# Side-chain recognition in a minibinder for NADH-quinone oxidoreductase subunit C

Target, bacterial NADH-quinone oxidoreductase subunit C: MPEHSADPAPSGDQLLDSILQSVPSAETVRSLGDEVVRVSASDLIGLVEEARNGGFEMCVDITVADYLGIRTDHRFEVVINLLSLQHNRRLRLLVPVGEDDPEVPSLVGIYPGANLMEREAYDMFGIRFAGHPDLTRILMPDDWVGHPLRRDFEVGSVPVQFKASPQVS

Starting minibinder, 78 residues: MRRYRIYVVEVDGGYLWPVAMYEETEEGERPVRELDPEGIELLKRPDARAYLMTLWLDEEGRQHREMEEVSPEEVLRQ

Folding the sequences together gives this model.
């Protein structure tokens, strides 16, 4: 079908169009094969609520892309995969996050199953999930230093500072 | 010191997706995260590249990471 298939509004496209129109600033990144949408952290909750109401009843994974050395506009993207079993559809959300205080809203209030996945993403990548009820490490020991899936993870001892240590303050 | 093995899939030229994770203990390997249907689907993509990331503590308490490319088929056999 070479006729700009998006025009006759196939039924599957109608579902996503309805979800995306509630968040006009959302940006489709690539729709060949996968439905991928980039959305700001501030618009994330609204988009996810519309997706859930539109039949995306499961959050099947949350992970992080670390673009250190690859991109210059944002270091991280939080990657959220939603699934509609009734429509047999997947929707991937990309949420850009800067390096300073990387944070997105927690999805636990919408998808209770996101709880442990957010803790894993926090533990492995250092992304905070605002409003998460218990955002603590789940894999590494409490005294583990750093986030092991970051591209610049190094030998994990915190630089030992004598007393006049840099007040990170 | 503890050792961890994390299988990671890279798709779309930069998305790192942990798909399986094991903790190595004196009693053997314990799964922390097992390969699921989502991870299997990622590994089957034509652009998929897979890596084994190993983390451990040395005797001074310093943390180490090594990463080596592995075939997606090797990960699917886990």
């Amino acid at each position: 079908m070479p006729e700009h298939s998006a025009d006759p509004a196939p039924s599957g496209d109608q579902l996503l169009d309805s979800i995306l129109q509630s968040v006009p600033s959302a940006e489709t990144v690539r729709s060949l094969g996968d439905e991928v949408v980039r959305v700001s952290a501030s618009d994330l909750i609204g988009l996810v609520e519309e997706a859930r109401n539109g039949g995306f009843e499961m959050c099947v994974d949350i992970t992080v892309a670390d673009y250190l050395g690859i991109r210059t506009d944002h270091r991280f993207e939080v990657v959220i995969n939603l699934l509609s079993l009734q429509h047999n559809r997947r929707l991937r959300l990309l949420v850009p996050v800067g390096e300073d205080d990387p944070e997105v809203p927690s999805l636990v209030g919408i998808y209770p199953g996101a709880n442990l996945m957010e803790r894993e993403a926090y533990d492995m990548f250092g992304i905070r999930f605002a409003g998460h009820p218990d955002l603590t490490r789940i894999l590494m020991p409490d005294d583990w230093v750093g986030h092991p899936l970051r591209r610049d993870f190094e030998v994990g001892s915190v630089p030992v500072q004598f007393k006049a240590s840099p007040q990170v303050s | 010191m503890r050792r961890y093995r994390i299988y990671v899939v890279e798709v779309d030229g930069g998305y790192l997706w942990p798909v399986a994770m094991y903790e190595e203990t004196e009693e053997g390997e314990r799964p922390v995260r097992e390969l699921d249907p989502e991870g299997i689907e990622l590994l089957k993509r034509p652009d998929a590249r897979a890596y084994l990331m190993t983390l451990w503590l040395d005797e001074e308490g310093r943390q180490h990471r090594e990463m080596e490319e592995v075939s997606p088929e090797e990960v699917l056999r886990q």

The target site combined strands bearing Asp61, Thr63 and Val79, a helix bearing Glu120, and a long loop presenting hydrophobic Leu139, Met140, Trp144 and Leu149. The binder met it mainly with its own strands and one helix. All structures and outcomes here were computed, so they are plausible estimates rather than measurements. Each variant was made from and compared with the current lead, initially the starting design.

## 1. p.Tyr4Arg

In the binder's first strand, p.Tyr4Arg was predicted to be neutral and was not kept. Packing against target Met140 gave way to a hydrogen bond with the backbone of target Leu139, apparently an even trade.

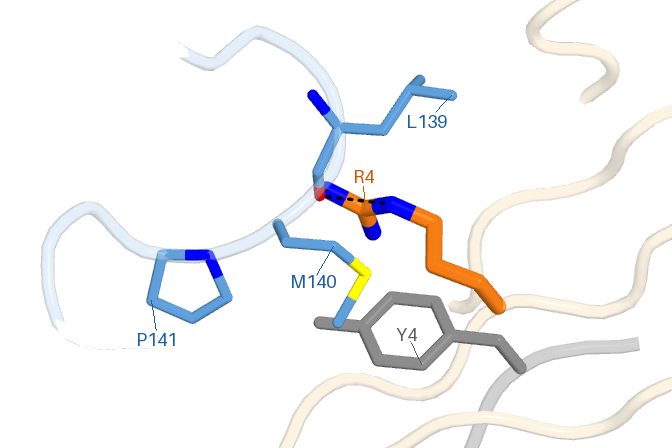
Binder mutation p.Tyr4Arg, with the old side chain gray, the new one orange, and target Leu139, Met140 and Pro141 blue. Dashes in these pictures mark polar contacts in a single prediction; the discussion ignores those that don't recur across predictions.

## 2. p.Trp17Lys

The second-strand variant p.Trp17Lys ranked far higher and became the current lead. Tryptophan had rested against target Asp61, Thr63 and Val79, whereas lysine formed salt bridges with Asp61 and Glu120. Binder Tyr15 and Pro18 also adjusted their packing. A flexible, polar side chain probably suited this acidic patch better than a bulky aromatic ring.

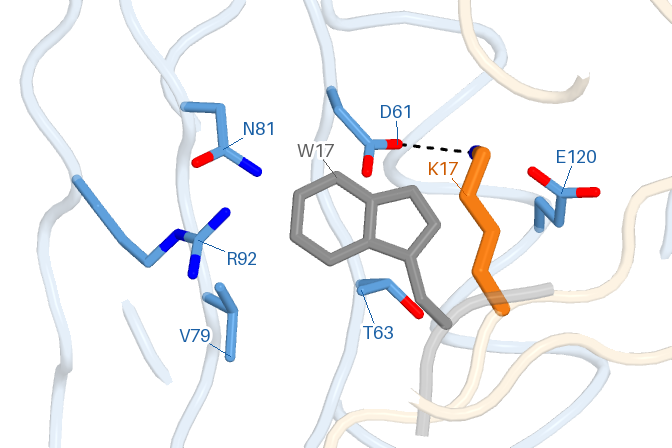
Mutation p.Trp17Lys among target Asp61, Thr63, Val79 and Glu120.

## 3. p.Met53Val

In the fourth strand, p.Met53Val left the ranking about level, so methionine stayed. It had lain against target Pro148 and Leu149, while the shorter valine only grazed Leu149, suggesting that this packing was dispensable.

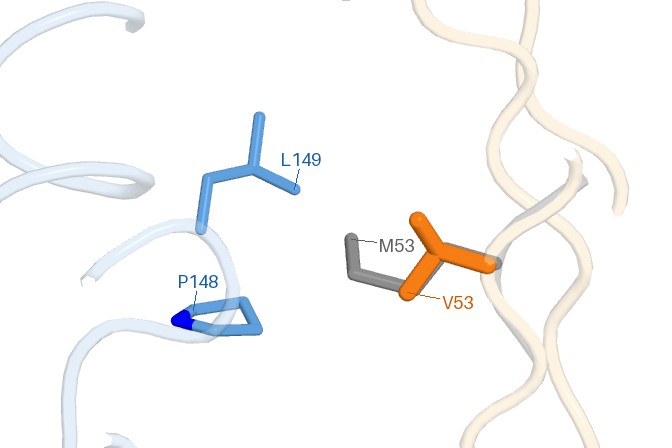
Mutation p.Met53Val beside target Pro148 and Leu149.

## 4. p.Lys17Ile

The modelled interaction got weaker with p.Lys17Ile, and lysine was retained. Isoleucine touched target Thr63 but lost the salt bridges to Asp61 and Glu120. A nonpolar group may have hindered hydration of these carboxylates while offering them no partner.

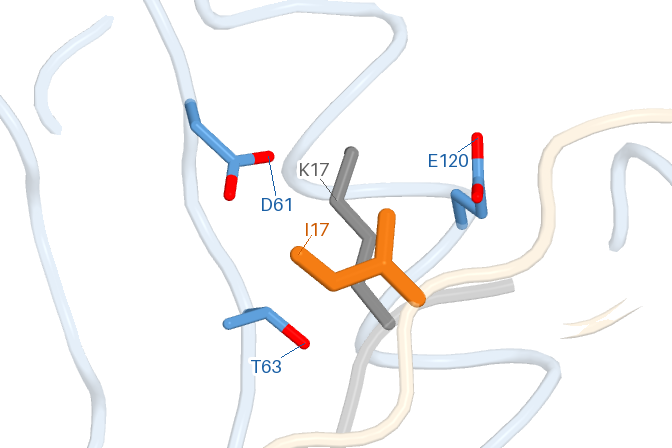
Mutation p.Lys17Ile near target Asp61, Thr63 and Glu120.

## 5. p.Arg65Asp

A fifth-strand charge reversal, p.Arg65Asp, was predicted to be deleterious and was dropped. Arginine had donated hydrogen bonds to the target backbone at Pro148 and Arg150. Aspartate still met target Phe153 and gained a hydrogen bond to Ser157, but this apparently could not replace arginine's hold on the loop.

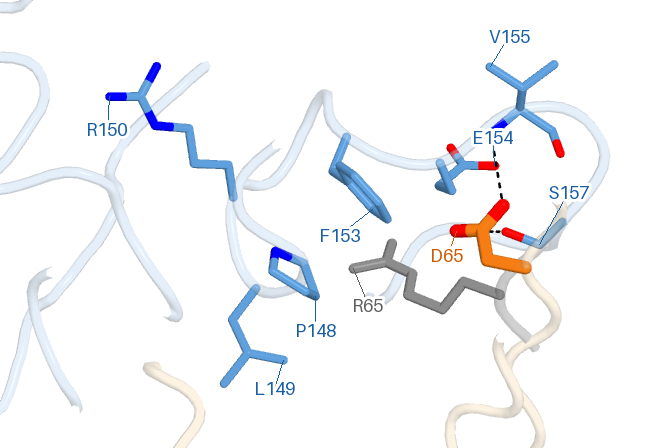
Mutation p.Arg65Asp with target Pro148, Arg150, Phe153 and Ser157.

## 6. p.Tyr15His

With p.Tyr15His in the second strand, the design ranked far lower, so tyrosine remained. Its ring had covered target Thr63, Val79 and Arg92, whereas histidine lay against Ala65. The binder shifted, and its Leu16 lost a backbone hydrogen bond to target Thr63. The larger ring probably helped seat the strand.

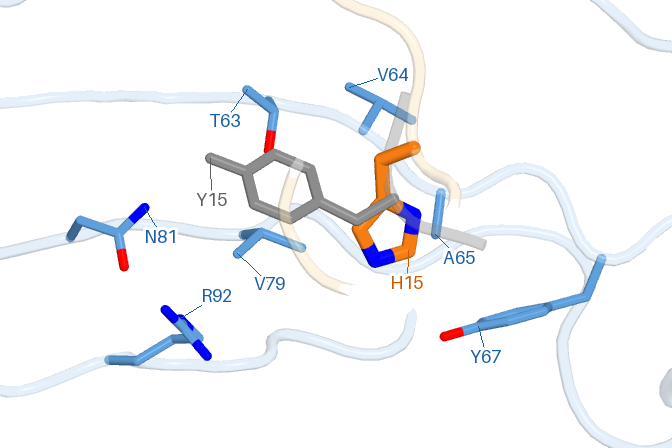
Mutation p.Tyr15His among target Thr63, Ala65, Val79 and Arg92.

## 7. p.Met21Tyr

Further along that strand, p.Met21Tyr weakened the modelled interaction and was discarded. Methionine had nestled against target Leu139; tyrosine hydrogen-bonded to that residue's backbone and reached Met140 and Pro141. However, the binder moved and its Leu16 lost the bond to target Thr63, suggesting that accommodating the ring disturbed contacts elsewhere.

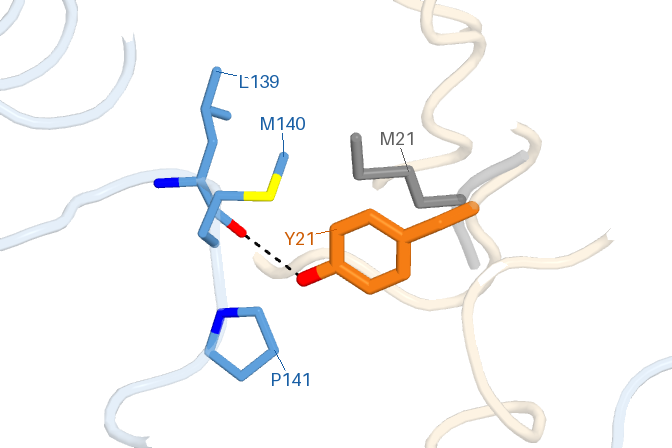
Mutation p.Met21Tyr near target Leu139, Met140 and Pro141, with the old binder superimposed on the new pose.

## 8. p.Lys17Thr

Variant p.Lys17Thr ranked alongside the current lead without replacing it. Threonine only brushed target Thr63 and Glu120, so lysine's salt bridges appeared inessential. Threonine is branched like isoleucine, and its smaller size or its hydroxyl may explain why it was better tolerated.

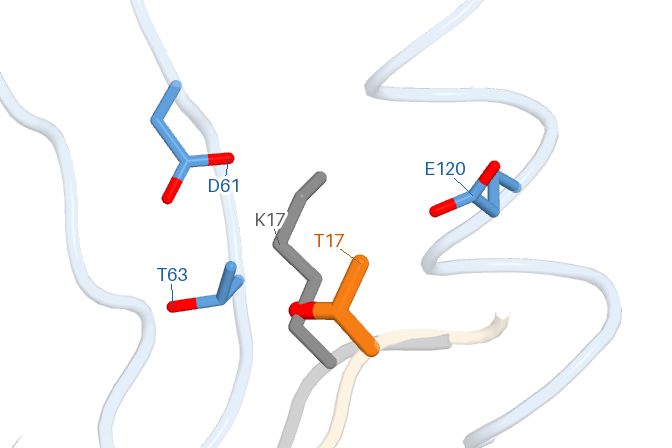
Mutation p.Lys17Thr facing target Asp61, Thr63 and Glu120.

## 9. p.Lys17Ser

Mutation p.Lys17Ser was predicted to be neutral, and lysine stayed. Serine formed no salt bridges and scarcely reached target Asp61 and Thr63. Binder Tyr15 gained a hydrogen bond to target Glu77, while binder Leu16 lost its backbone bond. The earlier gain at position 17 therefore probably owed much to removing a large hydrophobic group.

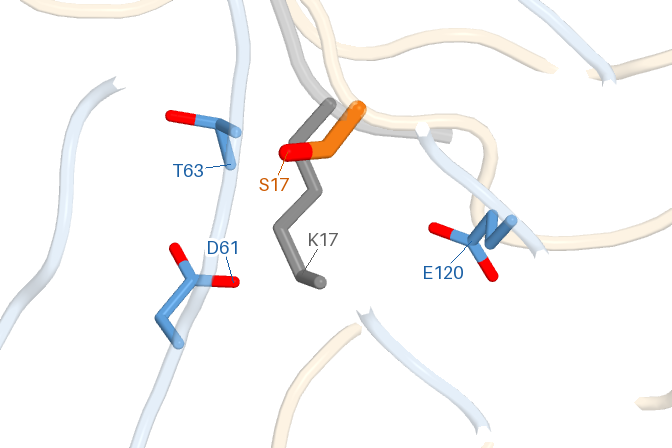
Mutation p.Lys17Ser facing target Asp61, Thr63 and Glu120.

## 10. p.Glu38Phe

In the binder's helix, p.Glu38Phe was predicted to be beneficial and joined Lys17 in the current lead. Glutamate had paired with target Arg90 but sat close to the like-charged Asp61. Phenylalanine instead leaned on target Val60 and Asp61. Reduced repulsion and added packing plausibly outweighed the lost salt bridge.

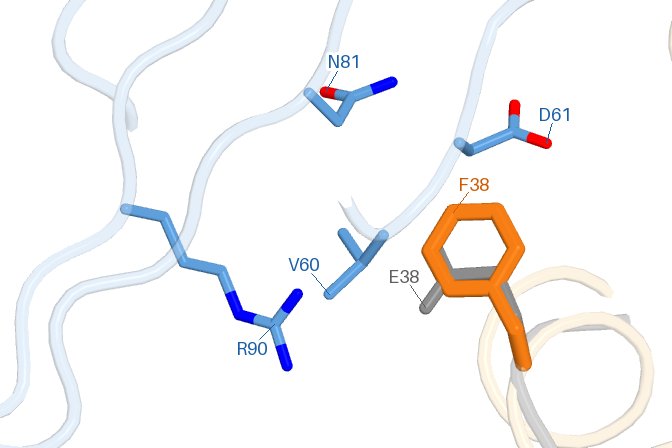
Mutation p.Glu38Phe among target Val60, Asp61, Asn81 and Arg90.

## 11. p.Gly13Val

The loop mutation p.Gly13Val strengthened the modelled interaction and was carried forward. Glycine had made no lasting contact, but valine reached target Ile70. Binder Gly14 gained a backbone hydrogen bond with target Asp66, and binder Tyr15 a hydrogen bond with target Asn81. These gains apparently outweighed the loss of salt bridges from binder Asp12 and Lys17 to target Arg92 and Glu120, respectively.

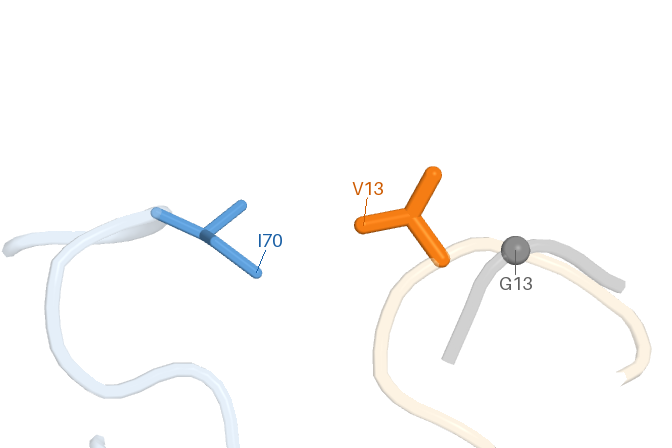
Mutation p.Gly13Val beside target Ile70.

## 12. p.Leu57Lys

The ranking held steady with p.Leu57Lys in the fourth strand, and leucine was kept. Lysine preserved contact with target Trp144 and added a salt bridge and hydrogen bond to Asp143. Binder Arg62 and Gln63 lost their contacts with target Gly156, perhaps cancelling any benefit.

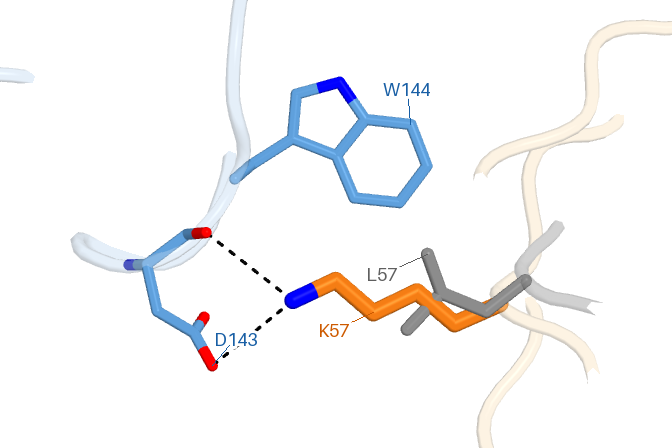
Mutation p.Leu57Lys beside target Asp143 and Trp144.

## 13. p.Trp56Lys

The neighbouring mutation p.Trp56Lys was predicted to be neutral and was not adopted. Both side chains merely skimmed target Trp144. Although some contacts rearranged elsewhere, this position seemed to contribute little directly.

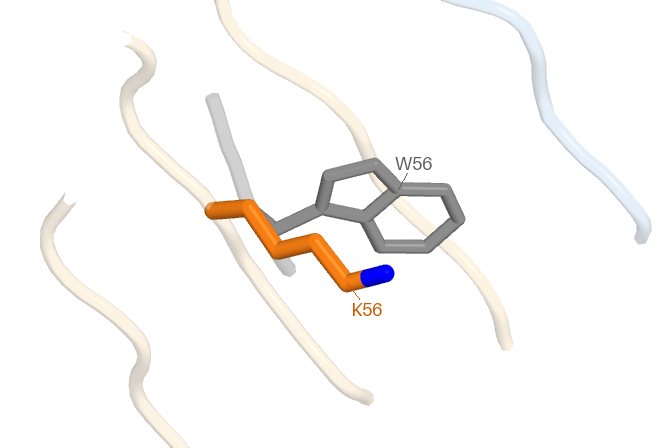
Mutation p.Trp56Lys, with no target residue near enough to be drawn.

## 14. p.Glu60Asn

The loop variant p.Glu60Asn ranked about the same, leaving the current lead in place. Neither residue engaged the target consistently, and a new hydrogen bond from binder Arg62 to the backbone of target Gly156 brought no evident advantage.

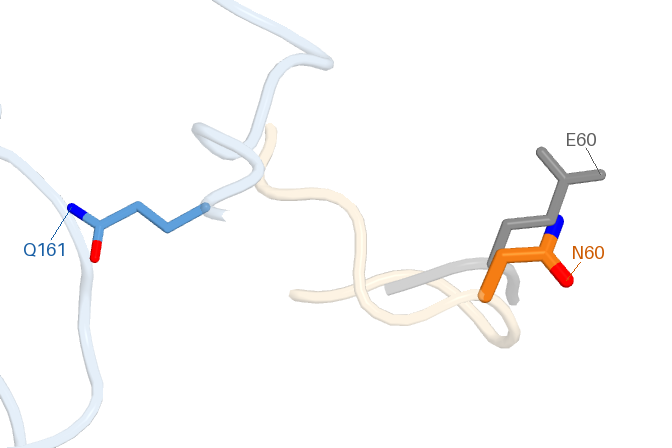
Mutation p.Glu60Asn with target Gln161.

## 15. p.Arg62Gln

The modelled interaction was essentially unchanged by p.Arg62Gln in the fifth strand, so arginine remained. Packing moved from target Gly156 to Pro159. Binder Gln63 lost its backbone bond to target Gly156 while binder Asp12 regained its salt bridge, changes that may have balanced out.

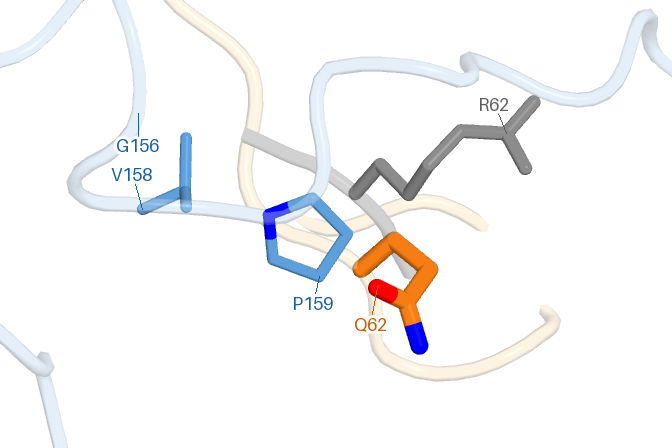
Mutation p.Arg62Gln near target Gly156, Val158 and Pro159.

## 16. p.Pro18Arg

In the second strand, p.Pro18Arg was predicted to be neutral and was not retained. Proline had fitted against target Glu120 and Leu149; arginine paired with Asp61 and hydrogen-bonded to the Val60 backbone. The binder shifted and lost the contacts of its Val13 and Gly14, possibly offsetting the new bonds.

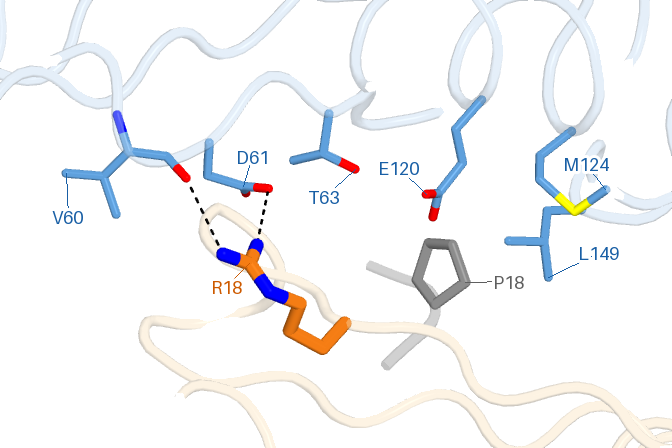
Mutation p.Pro18Arg among target Val60, Asp61, Glu120 and Leu149.

## The resulting design and the target's preferences

The best design combined p.Gly13Val, p.Trp17Lys and p.Glu38Phe. It ranked far higher than the start, and its interface was predicted with confidence.

Final sequence: MRRYRIYVVEVDVGYLKPVAMYEETEEGERPVRELDPFGIELLKRPDARAYLMTLWLDEEGRQHREMEEVSPEEVLRQ

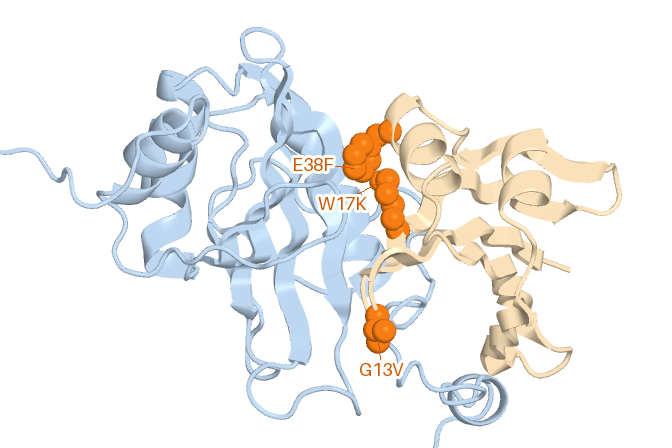
The final complex, with the target pale blue, the binder pale orange and the mutated side chains as orange spheres.

Around the target's strands, the predictions favored tyrosine at binder position 15, valine at 13 to meet target Ile70, and phenylalanine over glutamate at 38. At position 17, facing target Asp61 and Glu120, they favored a polar residue: lysine, threonine and serine served comparably, while tryptophan and isoleucine fared worse.

Along the target's long loop, they favored flexible methionine at binder position 21 and the hydrogen-bond donor arginine at 65. Binder Leu55 and Gln63 also contacted this loop but were never varied.

The predictions argued against a smaller ring at 15, hydrophobic bulk at 17, tyrosine at 21, and acidic residues at 38 or 65. Added salt bridges did not reliably help, as seen at 18 and 57. Overall, the predictions favored side chains that suited the local polarity while keeping the binder seated against the target's strands.